# Antibody Fv variants against a Geodermatophilaceae anti-sigma regulatory factor

Target, an anti-sigma regulatory factor (Ser/Thr protein kinase): MALWQPAPSPSGFRELWCQELHSLAELAKLRARLRASLTGSATVIHPEREHWSERVVLIADELASNALRHGGAPVAAALGHAGSQRLLAVSDSSMEVPPMPAQGRDPGLGGFGLYLVADLSSSHGWYRERGTKTVWAVIDADD

Starting Fv, numbered sequentially along each chain: VH: QVQLVQSGAEVKKPGASVKVSCKAFGYDFTAREMHWVRQAPGQGLEWVGWILAGNGDTNYAQKFQGRVTMTRDTSISTAYMELSRLRSDDTAVYYCARMTRFNKSLDIWGQGTMVTVSS VL: DIQMTQSPSSVSASVGDRVTIACRASESISNYLNWYQQRPGKAPQLLIYAASYLQSGVPSRFSGSGSGTDFTLTINSLQPEDFATYYCQQSYSDDSTFGGGTKLEIK

Structure prediction before any mutation:
């Protein structure tokens, strides 16, 4: 299995919000906030739009749960946009532990969702900075 | 509404210390860095340092190392900058400003706190 | 420390003019270059981030360009409200630094 490559997040994204996460119990609120951010525009509701927003929510859920289960506090999630693209970033304090996809074992071992993130994102990566590790993904809003 | 509200003006004597506060509204204070920037009368902007509100990590400009201490109280979403051993050339307006996560820019600024150091 | 050199230190121009302000970094900062506008007696306001992206609410007559070490801020069709001091800032390193400022005066 290939490791996720270190790379800075793409520049030029306008930040919508950033939010600290304290526990897995807060993932429901994170999902709701993401859905509100993705459907709050005055757009026609198409099945493709709904599928895209759920893809973003799924990626965010995987990144955030991975950080909460395996990373160090504080954990934070952020959403940004550039045109039709969305940038998700999740940060934690486990700088020595790069994001690791699980290797063909029991799905409950952690890191399983990072294969899903790689499949569903147009680009992804991670970096260390300012005492934190940040894992990020870009998602296209194709019609 | 996102905003930063700073404490009021201070007048200090040389050798004293000053502690300026910056209260954050309308965003998750703990998810962002807070930066401090000062401006002496008629002069340009000078970066003082930052604090990461979530874990308290700091970084100070070399000029202020040993004289500045940045802290925060997450229960009231407030950042603090304390400058010690004040001298007349520390007279300035002190601003807090939050840093964006993706582009590393200072998108929201406090109103500024005038600190006057005079004998 | 990364030094930021701004030029000119002041410029006098008329409403409707095109004005260009330069900012040079002492070493490459990629595109981690921000522009701020400060009106007299007010706090600075973010104008441009990542060298070329306009902050929300900034008029399209403002534009930024450059990467690496050389950057410019351009104001097309100068308006009376653009009378202010402009600062560049690098955010590439943890030790951020500002340029010396450019005071724009309208004739």
């Amino acid at each position: 299995m290939a490791l996720w490559q270190p790379a800075p997040s793409p520049s030029g994204f306008r930040e919508l919000w950033c939010q600290e996460l304290h526990s897995l119990a807060e993932l429901a609120k994170l999902r709701a906030r993401l859905r509100a951010s993705l459907t709050g525009s005055a757009t026609v509701i198409h099945p493709e739009r709904e599928h895209w927003s759920e893809r973003v929510v799924l990626i965010a859920d995987e990144l955030a749960s991975n950080a909460l289960r395996h990373g160090g506090a504080p954990v934070a999630a952020a959403l940004g946009h550039a045109g039709s693209q969305r940038l998700l970033a999740v940060s934690d304090s486990s700088m020595e532990v790069p994001p690791m996809p699980a290797q063909g074992r029991d799905p409950g071992l952690g890191g399983f969702g990072l294969y899903l993130v790689a499949d569903l994102s147009s680009s992804h990566g991670w970096y260390r900075e300012r005492g934190t590790k940040t894992v990020w993904a870009v998602i296209d809003a194709d019609d | 509404q996102v905003q930063l509200v700073q404490s009021g003006a201070e007048v200090k004597k040389p050798g004293a210390s000053v502690k300026v506060s910056c209260k954050a509204f309308g965003y998750d204070f703990t998810a962002r860095e807070m930066h401090w920037v000062r401006q002496a009368p008629g002069q340009g902007l000078e970066w003082v340092g930052w604090i990461l509100a979530g874990n308290g990590d700091t970084n100070y400009a070399q000029k202020f190392q040993g004289r500045v201490t940045m802290t925060r109280d997450t229960s009231i979403s407030t950042a603090y900058m304390e400058l010690s051993r004040l001298r007349s050339d520390d007279t300035a307006v002190y601003y807090c400003a939050r840093m964006t996560r993706f582009n590393k820019s200072l998108d929201i600024w406090g109103q500024g706190t005038m600190v006057t150091v005079s004998s | 420390d990364i030094q930021m050199t701004q030029s000119p230190s002041s410029v006098s121009a008329s409403v409707g003019d095109r004005v260009t302000i330069a900012c040079r970094a002492s070493e490459s900062i990629s595109n981690y270059l921000n522009w701020y506008q400060q009106r007299p007696g007010k706090a600075p306001q973010l104008l441009i981030y990542a060298a070329s992206y306009l902050q929300s609410g900034v008029p399209s007559r403002f534009s930024g360009s450059g990467s690496g070490t050389d950057f410019t801020l351009t104001i097309n069709s100068l308006q009376p409200e653009d009378f202010a001091t402009y600062y560049c800032q690098q955010s590439y390193s943890d030790d951020s630094t500002f340029g010396g400022g450019t005071k724009l005066e309208i004739k």

All structures and mutation effects were computed, and none was measured experimentally.

## Heavy-chain Ala31→Phe / light-chain Leu54→Val

Heavy-chain Ala31→Phe / light-chain Leu54→Val left predicted affinity about unchanged, so the starting design remained the reference. Ala31 had rested against target Cys18 and Gln19, whereas the phenyl ring reached target Pro74, Ala76, Ser91 and Thr132. Packing lost nearby may have offset this gain. Light-chain position 54 kept its backbone hydrogen bond to target Arg14.

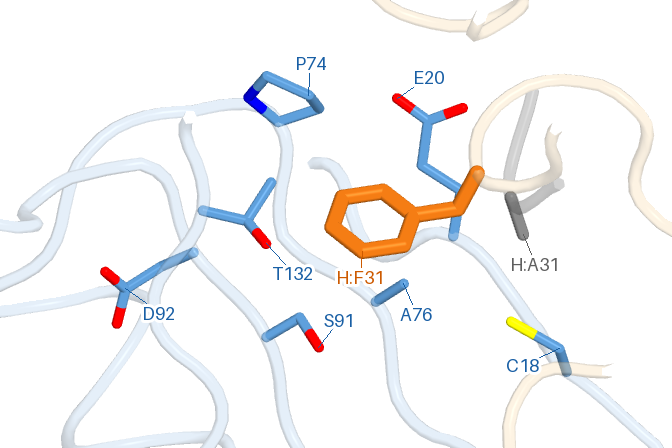
Heavy-chain Ala31→Phe, old side chain gray and new orange, with target Cys18, Pro74, Ala76 and Thr132 in blue. Here and below, any dashes link polar atoms that lie close in one sampled model; the text counts only contacts that most of the models share.

## Heavy-chain Asp28→Thr / Arg101→Val

Heavy-chain Asp28→Thr / Arg101→Val was predicted to be tolerated, without displacing the reference. Thr28 removed a negative charge beside target Glu20 and hydrogen-bonded to the backbone of target Cys18 instead of Glu20. Val101 gave up a hydrogen bond to target Ser91 but added packing against target Glu15 and Ala78. The exchanges apparently balanced.

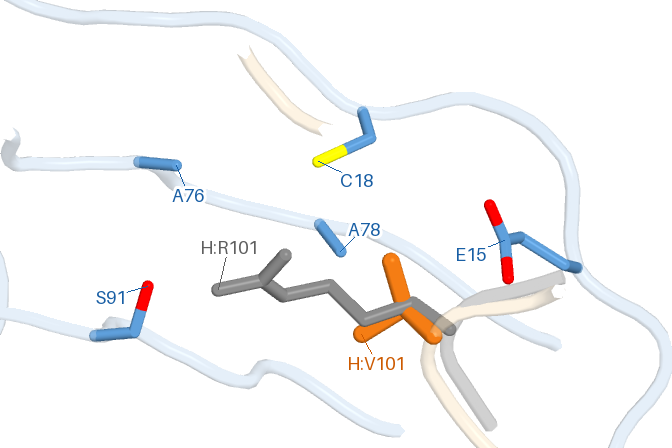
Heavy-chain Arg101→Val with target Glu15, Cys18, Ala78 and Ser91.

## Heavy-chain Phe102→Tyr / light-chain Ser91→Trp

The calculation strongly disfavored heavy-chain Phe102→Tyr / light-chain Ser91→Trp, and no reliable complex emerged. Phe102 had lain against target Glu15, Ala78, Leu79, Gly80, Leu87 and Ala89, a largely nonpolar strand surface where a hydroxyl could be costly to bury. Tryptophan might also have crowded target Arg130, which the light-chain serine had only grazed.

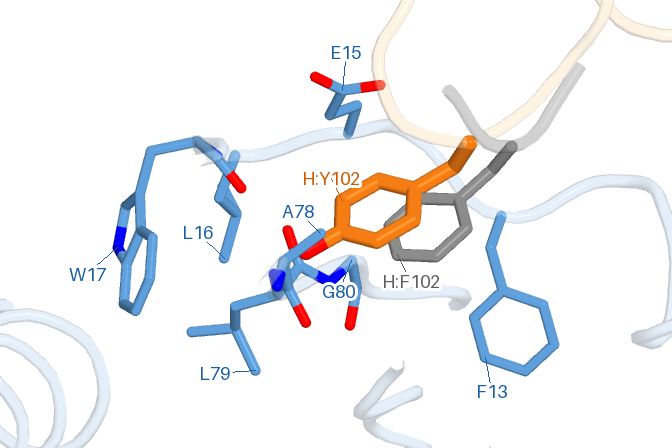
Heavy-chain Phe102→Tyr overlaid on the reference pose, with target Glu15, Ala78, Leu79 and Gly80.

## Heavy-chain Arg32→Tyr

Heavy-chain Arg32→Tyr was predicted to boost binding, and this variant became the reference. In CDR-H1, tyrosine replaced a salt bridge to target Glu15 with a hydrogen bond and packing. It also stayed against target Cys18 and bonded to its backbone, while heavy-chain Phe102 gained a backbone bond to target Glu15. A ring with a polar tip seemed to suit this strand better than a flexible cation.

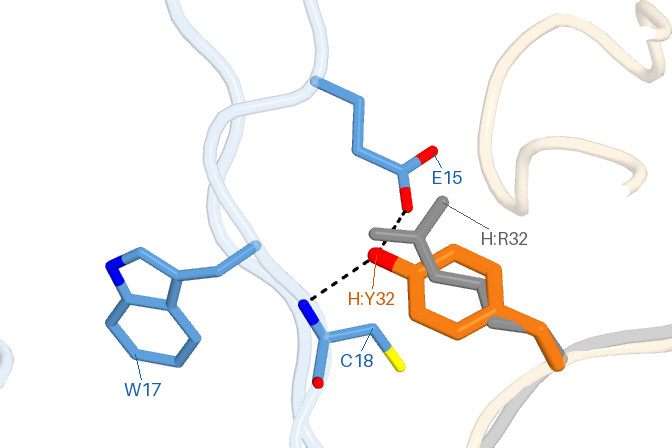
Heavy-chain Arg32→Tyr with target Glu15, Trp17 and Cys18.

## Light-chain Asp94→Glu

Light-chain Asp94→Glu was predicted to be neutral and was not retained. The longer CDR-L3 acid traded a salt bridge with target Arg130 for packing and a hydrogen bond to that residue's backbone, suggesting that the salt bridge was replaceable.

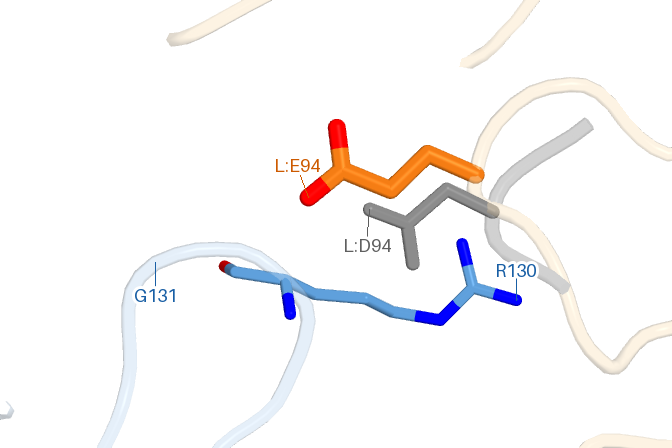
Light-chain Asp94→Glu beside target Arg130 and Gly131.

## Light-chain Tyr49→Trp

Predicted affinity held about level with light-chain Tyr49→Trp, and the reference stood. The framework tyrosine had touched target Gly12, and the indole extended to target Phe13 and Arg14. Heavy-chain Tyr32 meanwhile lost its packing against target Glu15, possibly cancelling any benefit.

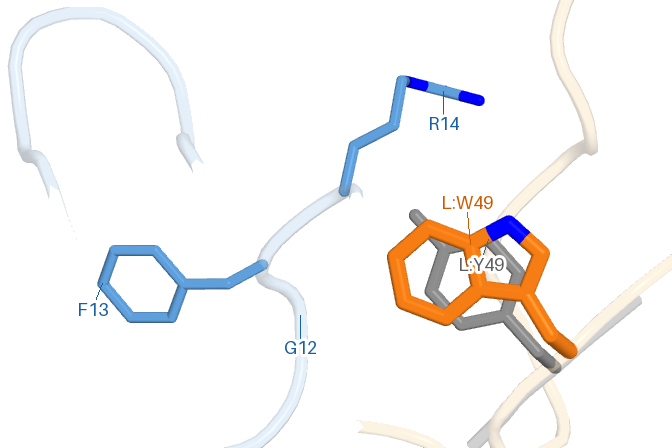
Light-chain Tyr49→Trp with target Gly12, Phe13 and Arg14.

## Heavy-chain Tyr32→Arg / light-chain Ser56→Arg

With heavy-chain Tyr32→Arg / light-chain Ser56→Arg, predicted affinity fell sharply. Arg32 recovered the salt bridge to target Glu15 but lost tyrosine's packing there and its bond to the target Cys18 backbone. Arg56 lay against target Arg14, which serine had scarcely reached. The earlier single mutation implicated the reversion, although pairing two arginines may have added to the cost.

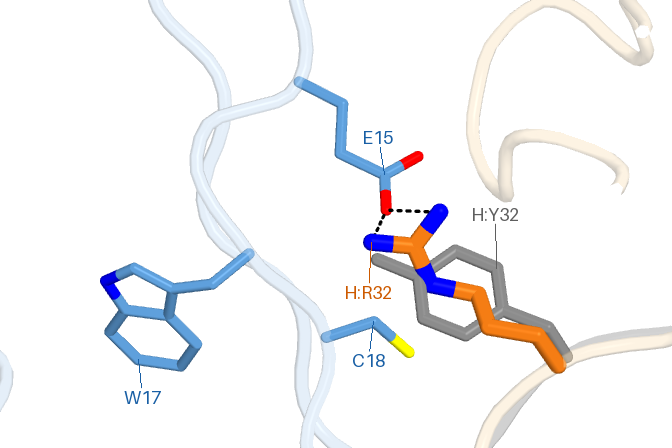
Heavy-chain Tyr32→Arg with target Glu15, Trp17 and Cys18.

## Heavy-chain Asp28→Tyr / light-chain Asn31→Arg / Ser56→Gln

Heavy-chain Asp28→Tyr / light-chain Asn31→Arg / Ser56→Gln was predicted to diminish binding. Tyr28 spread over target Cys18, Gln19 and Arg33 but lacked aspartate's hydrogen bond to the target Glu20 backbone. Light-chain Arg31 likewise lost a bond to target Ser11. These losses may have outweighed the new bond from light-chain Gln56 to target Arg14.

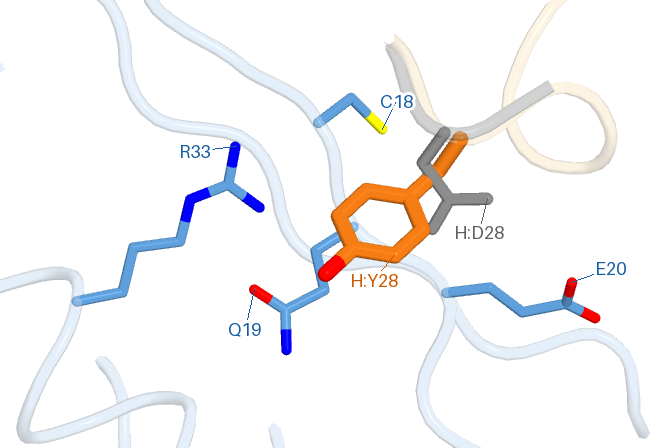
Heavy-chain Asp28→Tyr with target Cys18, Gln19, Glu20 and Arg33.

## Heavy-chain Arg101→Tyr / Asn103→Asp

Heavy-chain Arg101→Tyr / Asn103→Asp was favored by the calculation, and both CDR-H3 mutations entered the reference. Tyr101 preserved the hydrogen bonds to target Glu15 and Ser91 while adding packing against target Ala78 and Ala89, plausibly combining the merits of arginine and valine. Asp103 still bonded to the target Gly12 backbone but switched its other bond from target Phe13 to Ser11. Neither mutation was tested alone.

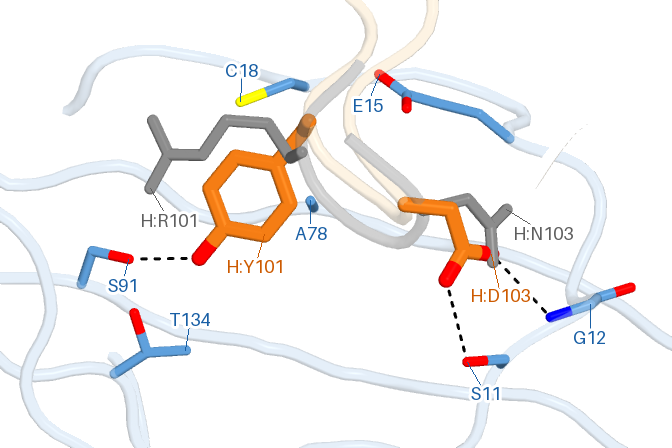
Heavy-chain Arg101→Tyr / Asn103→Asp with target Ser11, Gly12, Ala78 and Ser91.

## Heavy-chain Glu33→Tyr / Phe102→Arg / Asp103→Thr

Heavy-chain Glu33→Tyr / Phe102→Arg / Asp103→Thr was predicted to be severely damaging, and the Fv could not be placed with confidence. In the reference, Glu33 had paired with target Arg130, and Asp103 with target Ser11 and Gly12. Putting a charge on the nonpolar surface beneath Phe102 was a likely, though unisolated, cause.

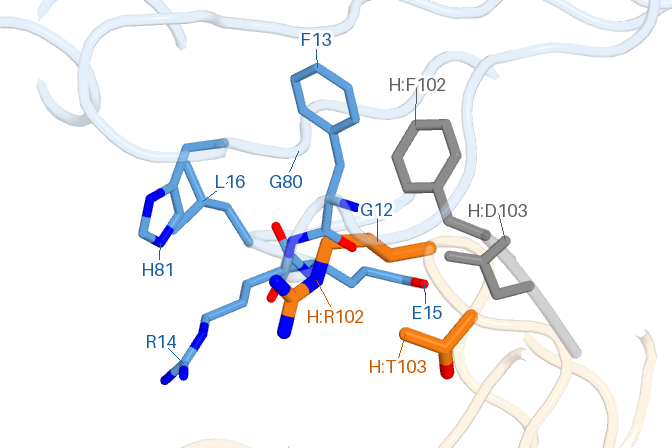
Heavy-chain Phe102→Arg / Asp103→Thr overlaid on the reference pose, with target Gly12, Glu15 and Gly80.

## Heavy-chain Tyr101→Leu / Phe102→Val / Lys104→Ser

Predicted affinity fell steeply for heavy-chain Tyr101→Leu / Phe102→Val / Lys104→Ser, whose binding geometry was uncertain. Smaller aliphatic side chains probably could not cover target Ala78 and Ala89 as the rings had. Any relief from removing the lysine's charge near target Arg130 was insufficient.

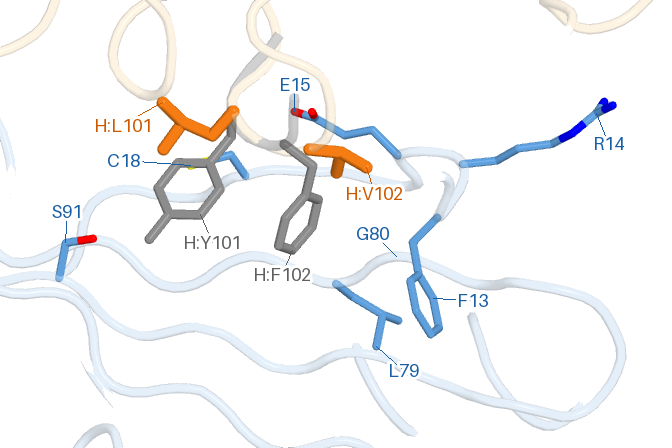
Heavy-chain Tyr101→Leu / Phe102→Val overlaid on the reference pose, with target Glu15, Cys18, Gly80 and Ser91.

## Heavy-chain Phe102→Leu / Lys104→Ala / light-chain Tyr49→Ser

Heavy-chain Phe102→Leu / Lys104→Ala / light-chain Tyr49→Ser was heavily disfavored by the calculation, with no dependable model of the complex. Leucine preserved hydrophobicity at position 102 but not the flat shape. Removing Lys104, or the tyrosine that had packed and hydrogen-bonded at target Gly12, could also have contributed.

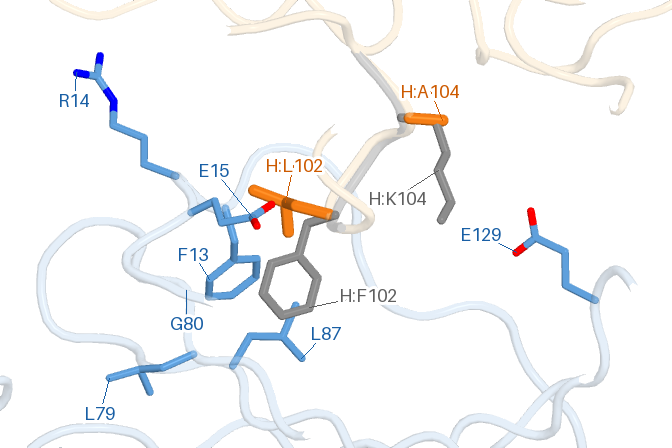
Heavy-chain Phe102→Leu / Lys104→Ala overlaid on the reference pose, with target Gly80, Leu87 and Glu129.

## Heavy-chain Phe102→Ile / Lys104→Tyr / light-chain Asp94→Val

Heavy-chain Phe102→Ile / Lys104→Tyr / light-chain Asp94→Val was predicted to diminish binding greatly, and its contacts could not be assigned. Branched isoleucine may have fitted poorly where the ring had lain. Near target Arg130, tyrosine added bulk, and valine could not reproduce aspartate's salt bridge.

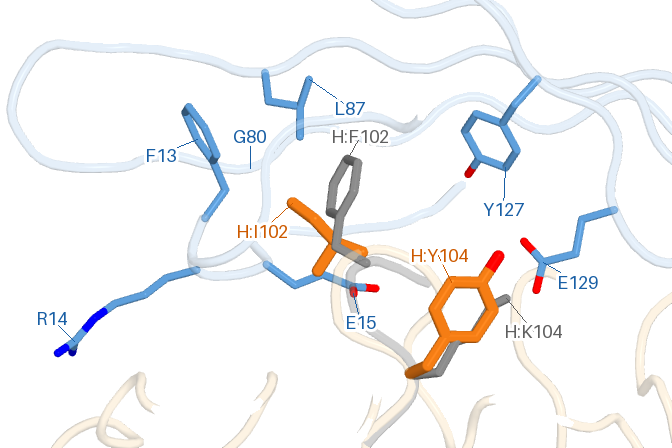
Heavy-chain Phe102→Ile / Lys104→Tyr overlaid on the reference pose, with target Leu87, Tyr127 and Glu129.

## Heavy-chain Thr30→Ser / Glu33→Phe / light-chain Gln55→Glu

Predicted affinity rose with heavy-chain Thr30→Ser / Glu33→Phe / light-chain Gln55→Glu, which became the reference. Phe33 packed against target Arg130 in place of a salt bridge, joined by heavy-chain Trp50, while heavy-chain Leu52 and Asn55 met target Pro74. Ser30 touched target Glu20 without threonine's hydrogen bond, Glu55 made no lasting contact, and heavy-chain Asp103 lost its hold on target Ser11 and Gly12. Aromatic rings interact well with arginine, which might explain the gain, but no mutation was isolated.

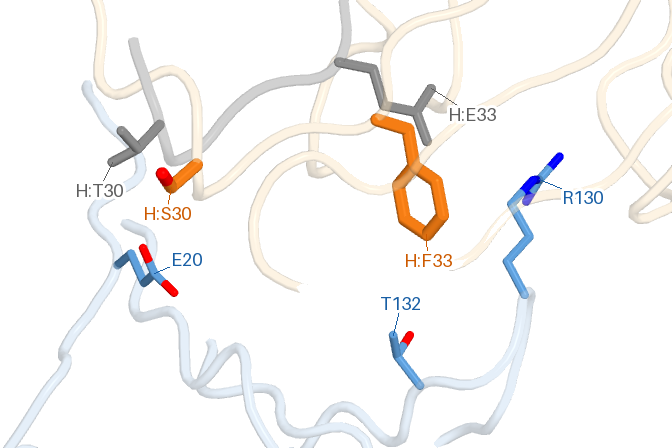
Heavy-chain Thr30→Ser / Glu33→Phe with target Glu20, Arg130 and Thr132.

## Heavy-chain Phe102→Met / light-chain Asp94→Trp

Heavy-chain Phe102→Met / light-chain Asp94→Trp was predicted to be highly damaging and yielded no trustworthy pose. Flexible methionine may have been a poor substitute for a rigid ring on the target strands, and tryptophan may have been too large for aspartate's place beside target Arg130.

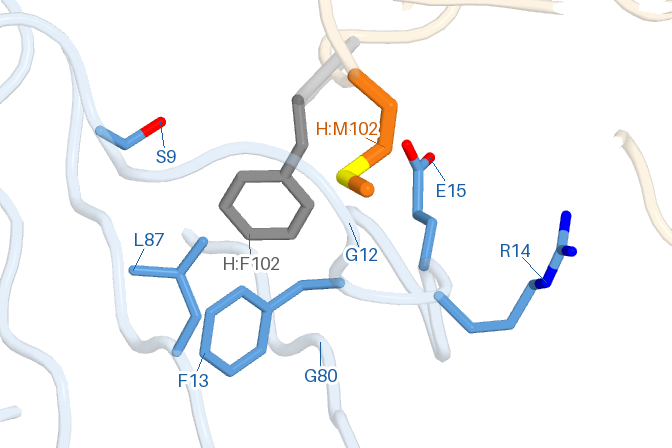
Heavy-chain Phe102→Met overlaid on the reference pose, with target Phe13, Glu15, Gly80 and Leu87.

## Heavy-chain Asp28→His / Ser30→Asn / light-chain Asp94→Tyr

The calculation strongly disfavored heavy-chain Asp28→His / Ser30→Asn / light-chain Asp94→Tyr. His28 lost the bond to the target Glu20 backbone, and Asn30 hardly reached that residue. Tyr94 retained aspartate's contacts with target Arg130, but heavy-chain Phe33 and Trp50 lost theirs, and heavy-chain Leu52 left target Pro74. The penalty thus seemed to extend beyond the mutated sites.

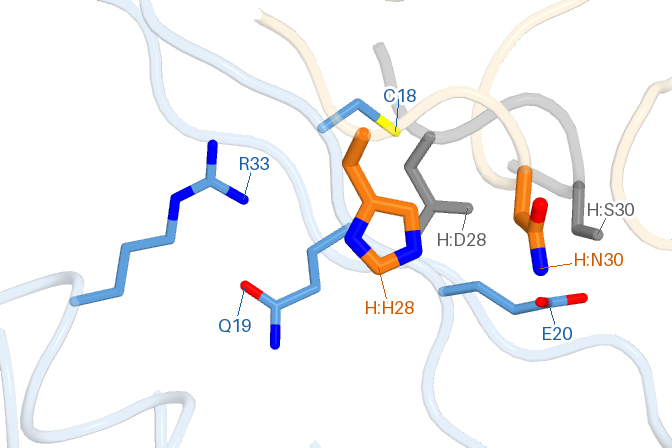
Heavy-chain Asp28→His / Ser30→Asn with target Cys18, Gln19 and Glu20.

## Heavy-chain Phe102→Ile

Heavy-chain Phe102→Ile alone made predicted affinity fall sharply. Isoleucine kept none of phenylalanine's contacts, the Fv shifted, and heavy-chain Asp28, Ser30 and Ala31 lost their packing along target Cys18 to Glu20. This suggested that the ring anchored the whole pose, consistent with every earlier variant that replaced it.

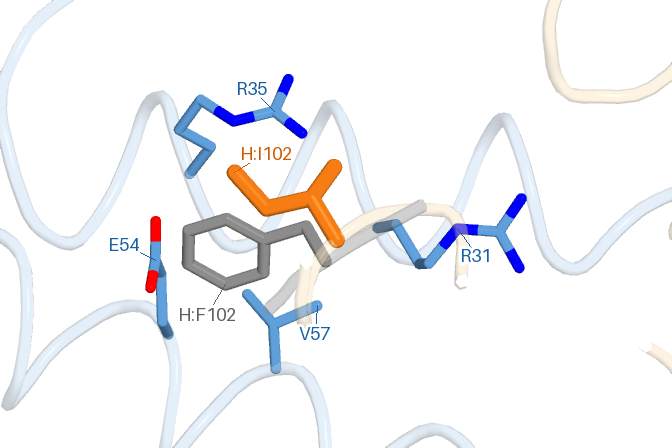
Heavy-chain Phe102→Ile, the reference Fv overlaid on the variant's pose, with target Arg31, Arg35, Glu54 and Val57.

## The final design and what the predictions favored

The best design carried heavy-chain Thr30→Ser / Arg32→Tyr / Glu33→Phe / Arg101→Tyr / Asn103→Asp and light-chain Gln55→Glu. The calculation strongly favored it over the start and modelled its interface with confidence.

Final Fv: VH: QVQLVQSGAEVKKPGASVKVSCKAFGYDFSAYFMHWVRQAPGQGLEWVGWILAGNGDTNYAQKFQGRVTMTRDTSISTAYMELSRLRSDDTAVYYCARMTYFDKSLDIWGQGTMVTVSS VL: DIQMTQSPSSVSASVGDRVTIACRASESISNYLNWYQQRPGKAPQLLIYAASYLESGVPSRFSGSGSGTDFTLTINSLQPEDFATYYCQQSYSDDSTFGGGTKLEIK

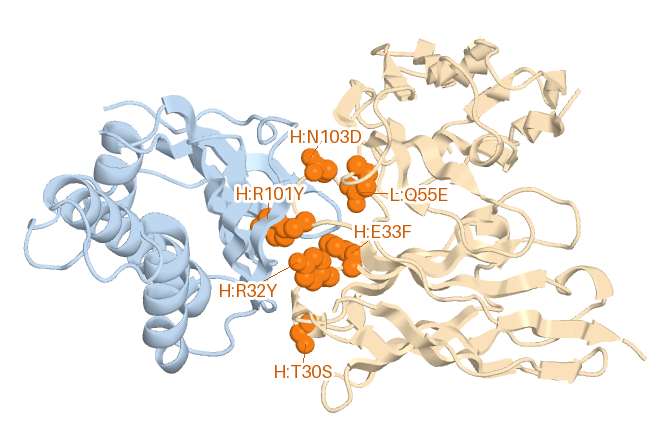
The final complex, target pale blue and Fv pale orange, with side chains differing from the start as orange spheres.

Above all, the predictions favored phenylalanine at heavy-chain 102, against target Ala78 to Gly80, Leu87 and Ala89. Every variant replacing it was strongly disfavored, although only isoleucine was tested alone. They also favored tyrosines that both packed and hydrogen-bonded: heavy-chain Tyr32 at target Glu15 and Cys18, and heavy-chain Tyr101 at target Ala78, Ala89 and Ser91. Around target Arg130, the preferred design placed heavy-chain Phe33 and Trp50, with an acid at light-chain 94. Support for Tyr101 and Phe33 came only from combined mutations.

The calculations argued against replacing heavy-chain Phe102 or restoring arginine at heavy-chain 32 for the sake of a salt bridge. More tentatively, they favored small polar residues over bulkier ones at heavy-chain 28 and 30, along target Cys18 to Glu20. Larger rings at heavy-chain 31 and light-chain 49 were merely tolerated, so added bulk did not by itself ensure higher predicted affinity.